# Reading an antibody interface with a bacterial DUF4160 protein

The starting design is an antibody Fv whose loops sit against a helix and neighbouring loops of its target, a bacterial DUF4160 domain-containing protein.

Target: MPTISMFYGILILMFFRDNRQHHLPHIHVRYQGEEAAIAIEDGSILGGRIPPKQLKLVQAWIEIHKEALITNWELAVNGEEPFRIPPLQ

Starting design: VH: EVQLVESGGGLVQPGGSLRLSCAASGFSRFFSITHWVRQAPGKGLEWVAYILMRISKTSYADSVKGRFTISADTSKNTAYLQMNSLRAEDTAVYYCARYSYGTGTAYAYWGQGTLVTVSS VL: DIQMTQSPSSLSASVGDRVTITCRASQSIGDNLAWYQQKPGKAPKLLIYSADDLASGVPSRFSGSRSGTDFTLTISSLQPEDFATYYCQQSDKRPWTFGQGTKVEIK

Structure prediction before any mutation:
């Protein structure tokens, strides 16, 4: 799975998977054995969980980099390699 | 209201050039990638190219590489297809198409098409 | 390239008939398959995405299904407005490819 960023022990991944659900633009987030899928548009959890503090950090990062995340998602769904995005500072 | 409008088709001789436009309106900024799909008269559909407009990332079908160039003007939400060295087999209706939020990679939106005829 | 083989190439049916169109992928594409309807002189219209999800505004008589690399579009009760050509399309791997089409004629 392509890693597109990492900060404060939080790993951000992006990949497109065909499944029987709507294919909302999203990222996968991993933190200390926990994982969540998070919507790019509004930062809502689509599945799984991570601790509330880390969720807030991810949501802030999504807002800062929303255009880049949308671009990466469009690349991924068209079979192109997503690029790395700067970590939250 | 969402719309895609193609323009620029016409009659051209082999070896000639045409530039097609696909003007988009009413779309969310999240789905700016634009595809061109063509259909020869009485035939099926063929993917031609796409552009991810924000970063001008492009991809082309092998049949058009080196002859067609896709570009965009993001301020006008418009994609362009520059077609050079046209051949008779390029004769087709050219559609632009876009994804919708939540439909994955399916073309939820299509223009009405513009006809390109390459004939002596 | 992934080849999409549609069957049949054409069919004639009466209003009210159940119509089935199949599409076979030359390799696994998961659920990355769409169905389109195209009427003469018009652009294609999305019917089904992700193999079996009905697009917005599409009548419920249309449905899709998958068995391995075999995909099916079903019209449960054919209506006069369903006269059209139908195409499947894979979006799993570039280049995106379409089936050759199925023309449905209404008697």
């Amino acid at each position: 799975m392509p890693t597109i960023s990492m900060f404060y022990g939080i790993l951000i991944l992006m990949f497109f998977r065909d499944n029987r659900q709507h294919h909302l633009p999203h990222i996968h987030v991993r933190y200390q054995g926990e994982e969540a899928a998070i919507a790019i548009e509004d930062g809502s959890i689509l599945g799984g969980r991570i601790p509330p503090k880390q969720l807030k950090l991810v949501q802030a990062w999504i807002e800062i980099h929303k255009e880049a995340l949308i671009t990466n998602w469009e690349l991924a769904v068209n079979g192109e390699e997503p690029f790395r995005i700067p970590p939250l500072q | 209201e969402v719309q895609l409008v193609e323009s620029g088709g016409g009659l051209v001789q082999p070896g000639g050039s045409l530039r097609l436009s696909c003007a988009a309106s009413g779309f969310s900024r999240f789905f700016s990638i634009t595809h061109w799909v063509r259909q020869a008269p009485g035939k099926g559909l063929e993917w031609v190219a796409y552009i991810l407009m924000r970063i001008s990332k492009t991809s082309y079908a092998d049949s058009v590489k080196g002859r067609f160039t896709i570009s965009a003007d993001t301020s006008k939400n418009t994609a362009y297809l520059q077609m050079n060295s046209l051949r008779a087999e390029d004769t087709a209706v050219y559609y632009c198409a876009r994804y919708s939020y939540g439909t994955g990679t399916a073309y939820a939106y299509w223009g009405q098409g513009t006809l390109v005829t390459v004939s002596s | 390239d992934i080849q999409m083989t549609q069957s049949p190439s054409s069919l004639s049916a009466s209003v009210g008939d159940r119509v089935t169109i199949t599409c076979r992928a030359s390799q696994s594409i998961g659920d990355n398959l769409a169905w389109y309807q195209q009427k003469p002189g018009k652009a294609p219209k999305l019917l089904i995405y992700s193999a079996d999800d009905l697009a917005s505004g599409v009548p419920s008589r249309f449905s899709g299904s998958r068995s391995g690399t075999d995909f099916t579009l079903t019209i449960s009760s054919l209506q006069p407005e369903d006269f059209a050509t139908y195409y499947c399309q894979q979006s799993d791997k570039r280049p995106w490819t379409f089936g050759q089409g199925t023309k449905v004629e209404i008697k």

The heavy chain covers the target's helical stretch from E67 to N78 and reaches a loop at L24 and P25. The light chain meets target R20, H23, N78 and E80. Numbering is sequential along each chain. All structures and outcomes here are computed predictions, plausible but untested by experiment.

## The helix face and the charged edges

Heavy I33 rests against target E74, and light D52 forms a salt bridge with target R20. What do heavy I33V and light D52I do?

Result: Predicted affinity is about the same, so the starting design stays. Heavy V33 still meets target E74, and light I52 lies against target R20, suggesting that this salt bridge is replaceable.

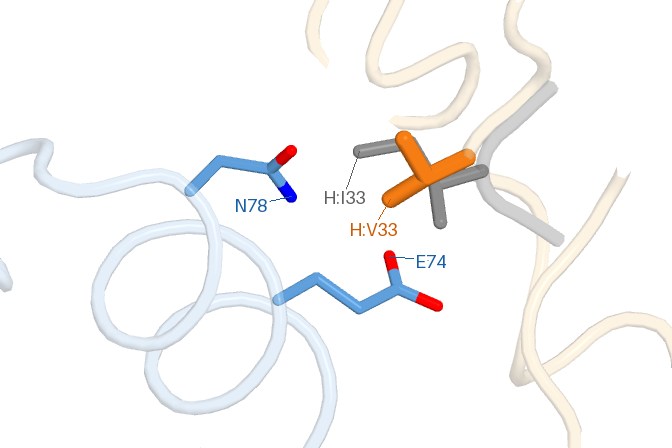
Heavy I33V beside target E74 and N78, with the old side chain gray, the new one orange and target residues blue. Each close-up shows one of several predicted models, with close polar atoms joined by dashes; the text counts only contacts that most of the models share.

What if heavy I33G removes the side chain facing target E74, while light N32D adds charge at a position with no steady contact?

Result: Predicted affinity holds level, and neither edit is kept. Heavy G33 makes a backbone hydrogen bond to target E74, and light D32 and D92 pair with target R17. These gains may offset the lost packing.

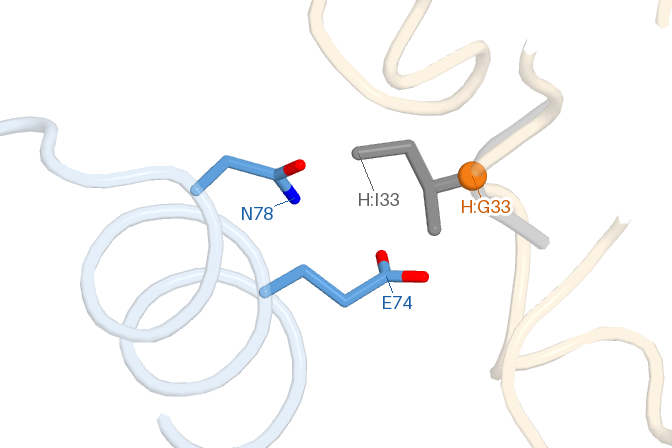
Heavy I33G beside target E74 and N78.

Heavy R29 pairs with target E67, and light D31 with target R20. Heavy Y50 touches target N78 and hydrogen-bonds to E80, while heavy S59 has no steady partner. How do heavy R29F, Y50K and S59A fare with light D31L?

Result: Predicted affinity falls sharply, and the variant cannot be placed reliably. Removing several polar partners at once is a plausible cause.

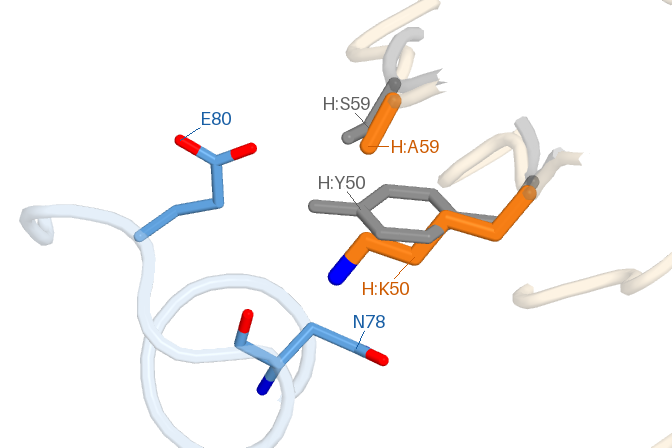
Heavy Y50K and S59A, overlaid on the earlier design's pose, near target N78 and E80.

## The heavy loops and their light-chain neighbours

Heavy I55 covers target T71 and L75, and heavy G104 grazes target H23. What follows from heavy I55T and G104Y?

Result: The variant is expected to be a weaker binder, and its placement is uncertain. Threonine may cover the helix less well, or tyrosine may not fit where glycine does.

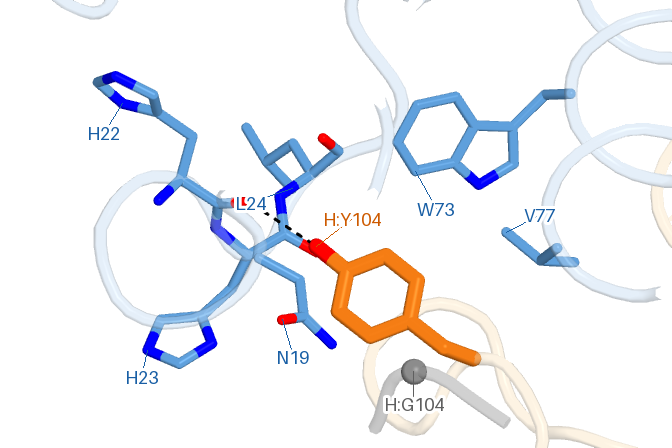
Heavy G104Y among target N19, H22, H23, L24, W73 and V77.

Heavy F31 lies against target P25 and W73, while heavy G102 brushes target H23 and L24. What about heavy F31S with G102L?

Result: Predicted affinity rises, making this the best design so far. Both new side chains touch the target only lightly, but heavy F30 now reaches target P25 and heavy R29 reaches target I70, despite nearing the like-charged target K66. The first heavy loop may settle better, though neither edit can be credited alone.

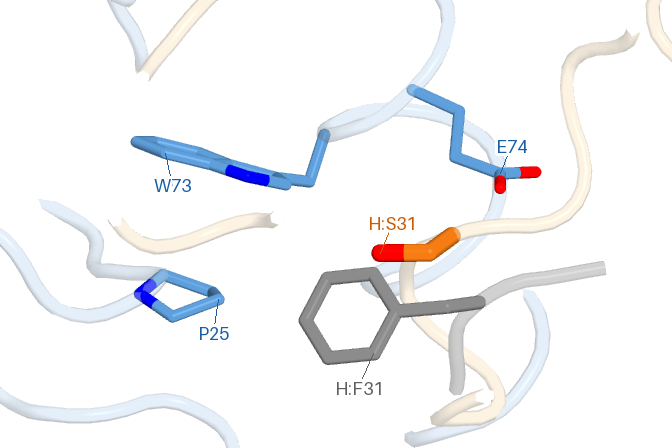
Heavy F31S near target P25, W73 and E74.

Heavy H35 just reaches target N78, and light D31 pairs with target R20. How does the design take heavy H35I and light D31L?

Result: Predicted affinity is much lower, with no dependable pose, and both edits are dropped. Nonpolar side chains probably suit these polar partners poorly.

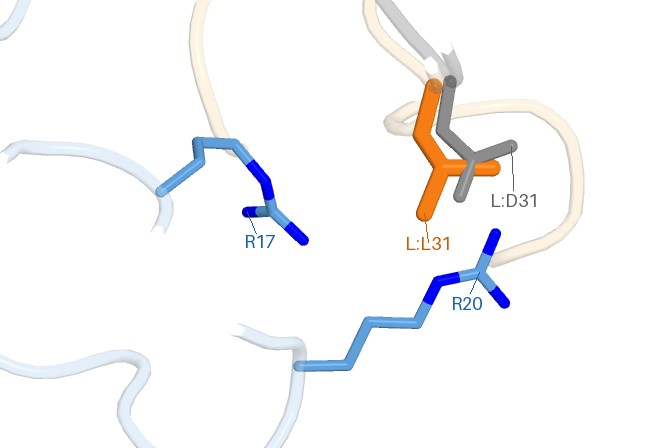
Light D31L, overlaid on the earlier design's pose, near target R17 and R20.

Heavy K57 forms a salt bridge with target E80, and light S50 skims target R20. Where do heavy K57F and light S50N lead?

Result: A far weaker binder is expected, and the variant is set aside. Its pose is unresolved, but phenylalanine cannot complement the charge of target E80, which may explain the loss.

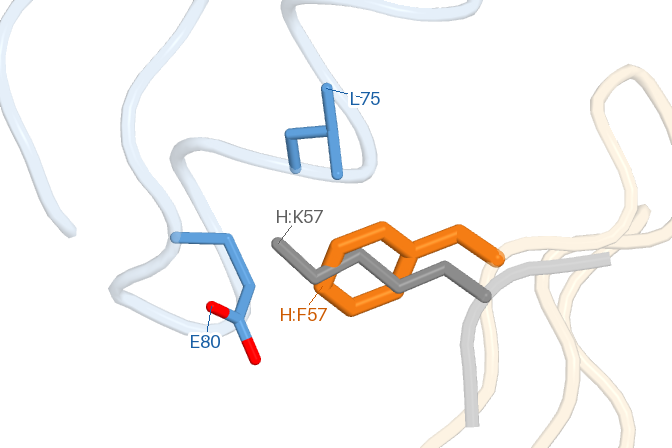
Heavy K57F near target L75 and E80.

## Around the end of the helix

Heavy I33 now rests on target E74 and N78, and heavy T105 on target V77. What happens with heavy I33T and T105P?

Result: Predicted affinity is higher, and both edits carry forward. Heavy T33 hydrogen-bonds to target E74 and N78, heavy H35 also bonds to N78, and heavy P105 contacts target F16 and V77. A hydroxyl likely suits the polar pair, and proline the nonpolar one.

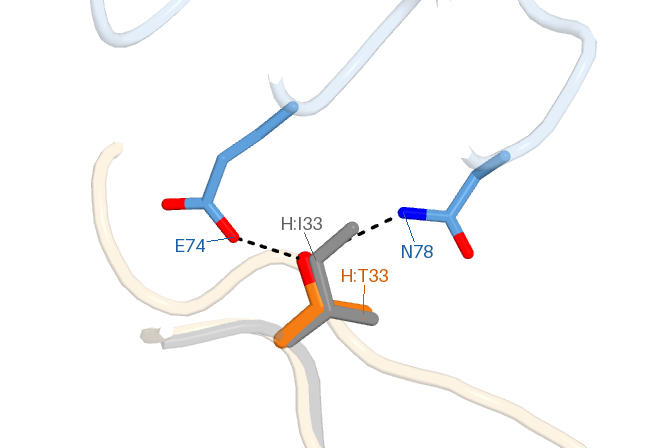
Heavy I33T beside target E74 and N78.

Heavy S32 hydrogen-bonds to target E74, while heavy Y99 touches target V77 and bonds to N78. What do heavy S32R and Y99A change?

Result: Predicted affinity hardly moves, and the edits are not kept. Heavy R32 retains the backbone bond to target E74, heavy A99 has no steady contact, and heavy T33 loses its bond to target N78. The contacts do not explain why these losses cost so little.

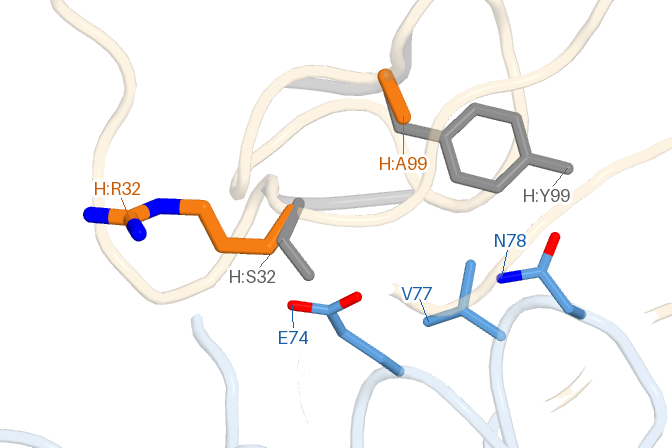
Heavy S32R and Y99A near target E74, V77 and N78.

Heavy L102 brushes target H23 and L24. Light R94 pairs with target E80 and bonds to the backbone of N78 and G79. How do heavy L102Y and light R94K compare?

Result: This variant is expected to be a stronger binder and becomes the best design so far. Heavy Y102 settles against target L24, and light K94 keeps the salt bridge. Light D52 and D92 gain bridges to target R20 and R17, perhaps outweighing the lost backbone bonds and heavy P105's lost contact with target V77.

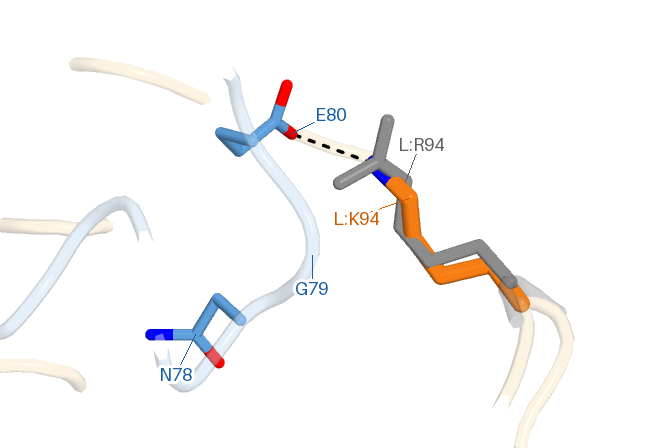
Light R94K beside target N78, G79 and E80.

Heavy L52 contacts target E74 and L75, heavy Y102 contacts target L24, and heavy S100 and Y107 have no steady partners. What comes of heavy L52I, S100G, Y102L and Y107F?

Result: Predicted affinity rises, and all four edits stay. Heavy I52 meets target E74 and N78, heavy L102 covers target H23 and L24, and heavy P105 regains target V77. Heavy G100 and F107 remain off the target, so any contribution is probably through loop shape.

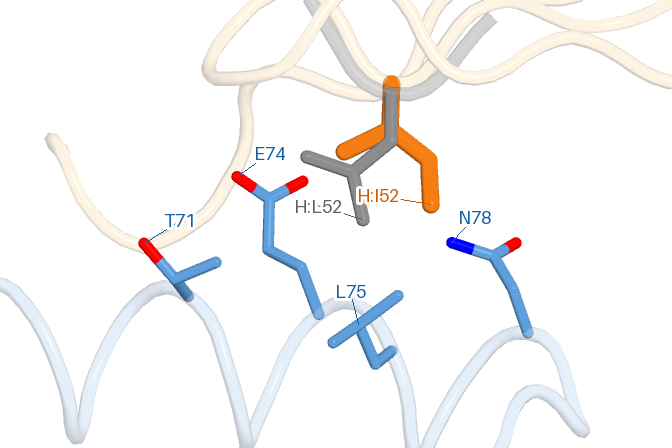
Heavy L52I among target T71, E74, L75 and N78.

Heavy Y99 lies against target V77 and bonds to N78, while heavy P105 touches target F16 and V77. What is the effect of heavy Y99T and P105L?

Result: Predicted affinity falls steeply, and both edits are discarded. Heavy T99 has no steady contact, and heavy L105 keeps only target V77. Since alanine is tolerated at heavy 99, losing tyrosine seems an insufficient explanation; branched threonine or bulky leucine may distort the loop.

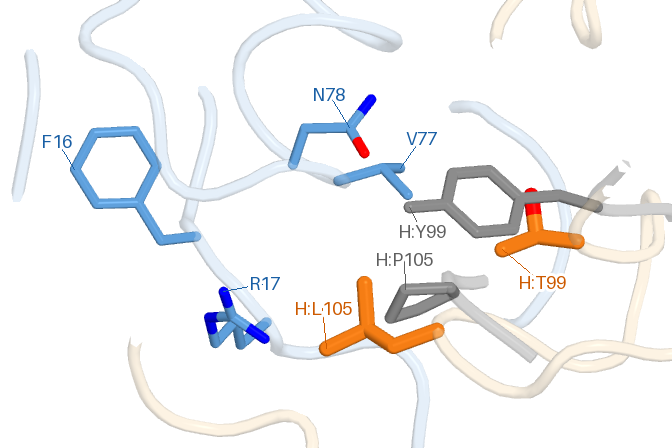
Heavy P105L and Y99T near target F16, R17, V77 and N78.

## Along the helix and into the adjoining loops

Heavy R54 forms salt bridges with target E67 and E74, bonds to T71 and touches I70. Light D31 grazes target N19. What do heavy R54W and light D31I bring?

Result: Predicted affinity is lower than for the best design so far. Light I31 gains contact with target R20, but heavy W54 only skims target I70. Losing arginine's polar network is the likely cost.

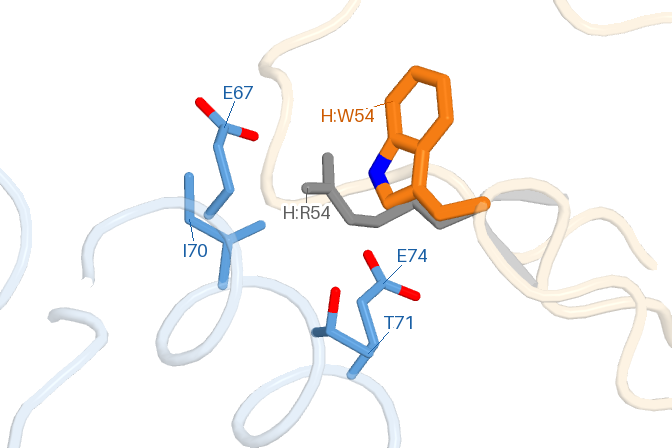
Heavy R54W near target E67, I70, T71 and E74.

Heavy P105 sits against target F16 and V77, and light D92 pairs with target R17. How about heavy P105A with light D92N?

Result: Predicted affinity is essentially unchanged, so the best design so far stands. Heavy A105 makes only glancing contacts, and light N92 has a backbone hydrogen bond with target R17. A new bond from heavy Y50 to the backbone of target N78 may help compensate.

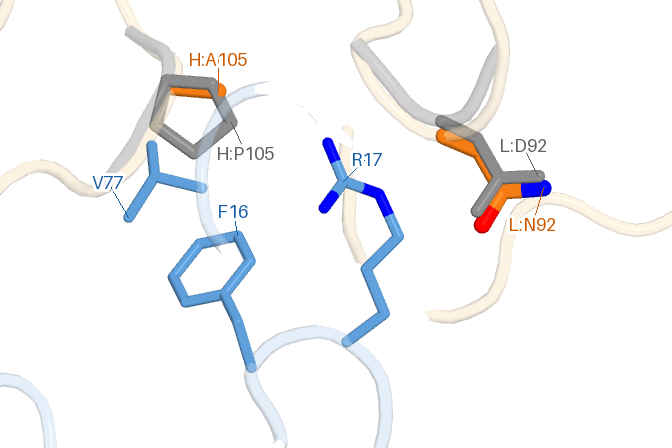
Heavy P105A and light D92N near target F16, R17 and V77.

Heavy F30 nestles among target P25, I40, E41 and I70, and heavy S32 bonds to target E74. Heavy Y99 meets target V77 and N78, and heavy L102 meets target H23 and L24. What follows from heavy F30W, S32V, Y99V and L102I?

Result: The variant is expected to be a much weaker binder and is dropped. Heavy W30 adds target W73 and heavy I102 keeps its partners, but both valines lose their predecessors' hydrogen bonds. Those losses, or valine's branched shape, may outweigh the extra packing.

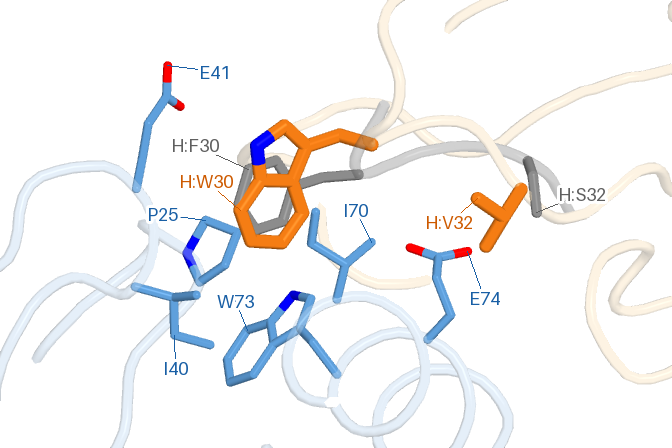
Heavy F30W and S32V among target P25, I40, E41, I70, W73 and E74.

Heavy I52 touches target E74 and N78, and heavy L102 touches target H23 and L24. What do heavy I52L and L102E do?

Result: Predicted affinity stays about level, and neither edit is adopted. Heavy L52 trades target N78 for L75, and heavy E102 still meets target L24. Both positions appear tolerant.

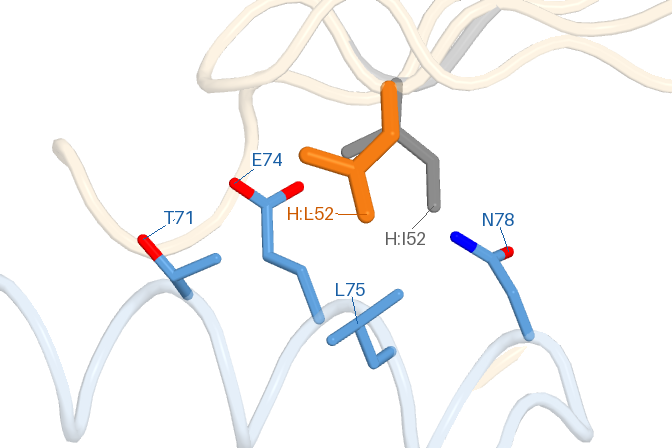
Heavy I52L among target T71, E74, L75 and N78.

## The whole interface

The best design overall carries heavy F31S, I33T, L52I, S100G, G102L, T105P and Y107F, plus light R94K. Its predicted affinity is far higher than the starting design's, and its interface is modelled with confidence.

Final design: VH: EVQLVESGGGLVQPGGSLRLSCAASGFSRFSSTTHWVRQAPGKGLEWVAYIIMRISKTSYADSVKGRFTISADTSKNTAYLQMNSLRAEDTAVYYCARYGYLTGPAFAYWGQGTLVTVSS VL: DIQMTQSPSSLSASVGDRVTITCRASQSIGDNLAWYQQKPGKAPKLLIYSADDLASGVPSRFSGSRSGTDFTLTISSLQPEDFATYYCQQSDKKPWTFGQGTKVEIK

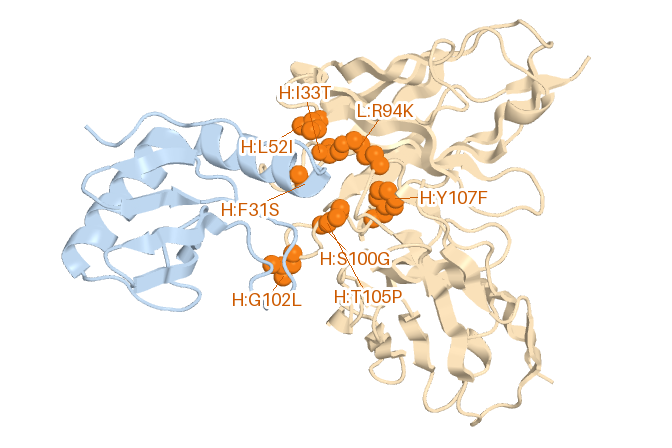
The final complex, with the target pale blue, the binder pale orange and side chains that differ from the start as orange spheres.

The predictions favor positive side chains facing the target's acids: heavy R29 and R54 at target E67, heavy R54 at target E74, and heavy K57 and light K94 at target E80. They also favor small hydrogen-bonding residues at heavy 32 and 33 beside target E74, with heavy T33, Y50 and Y99 and light W96 surrounding target N78.

Nonpolar and aromatic side chains complete the modelled fit: heavy F30 at target P25 and I70, heavy I55 at target L75, heavy Y101 at target L24 and P25, and a compact heavy P105 at target F16 and V77. Heavy 52 and 102 allow some variety.

The predictions disfavor replacing charged heavy R29, R54 or K57, or light D31, with hydrophobic residues. They also argue against threonine or valine at heavy 99 and added bulk at heavy 104 or 105. Each of these edits comes in combination with others, so the warning for any single position remains an inference.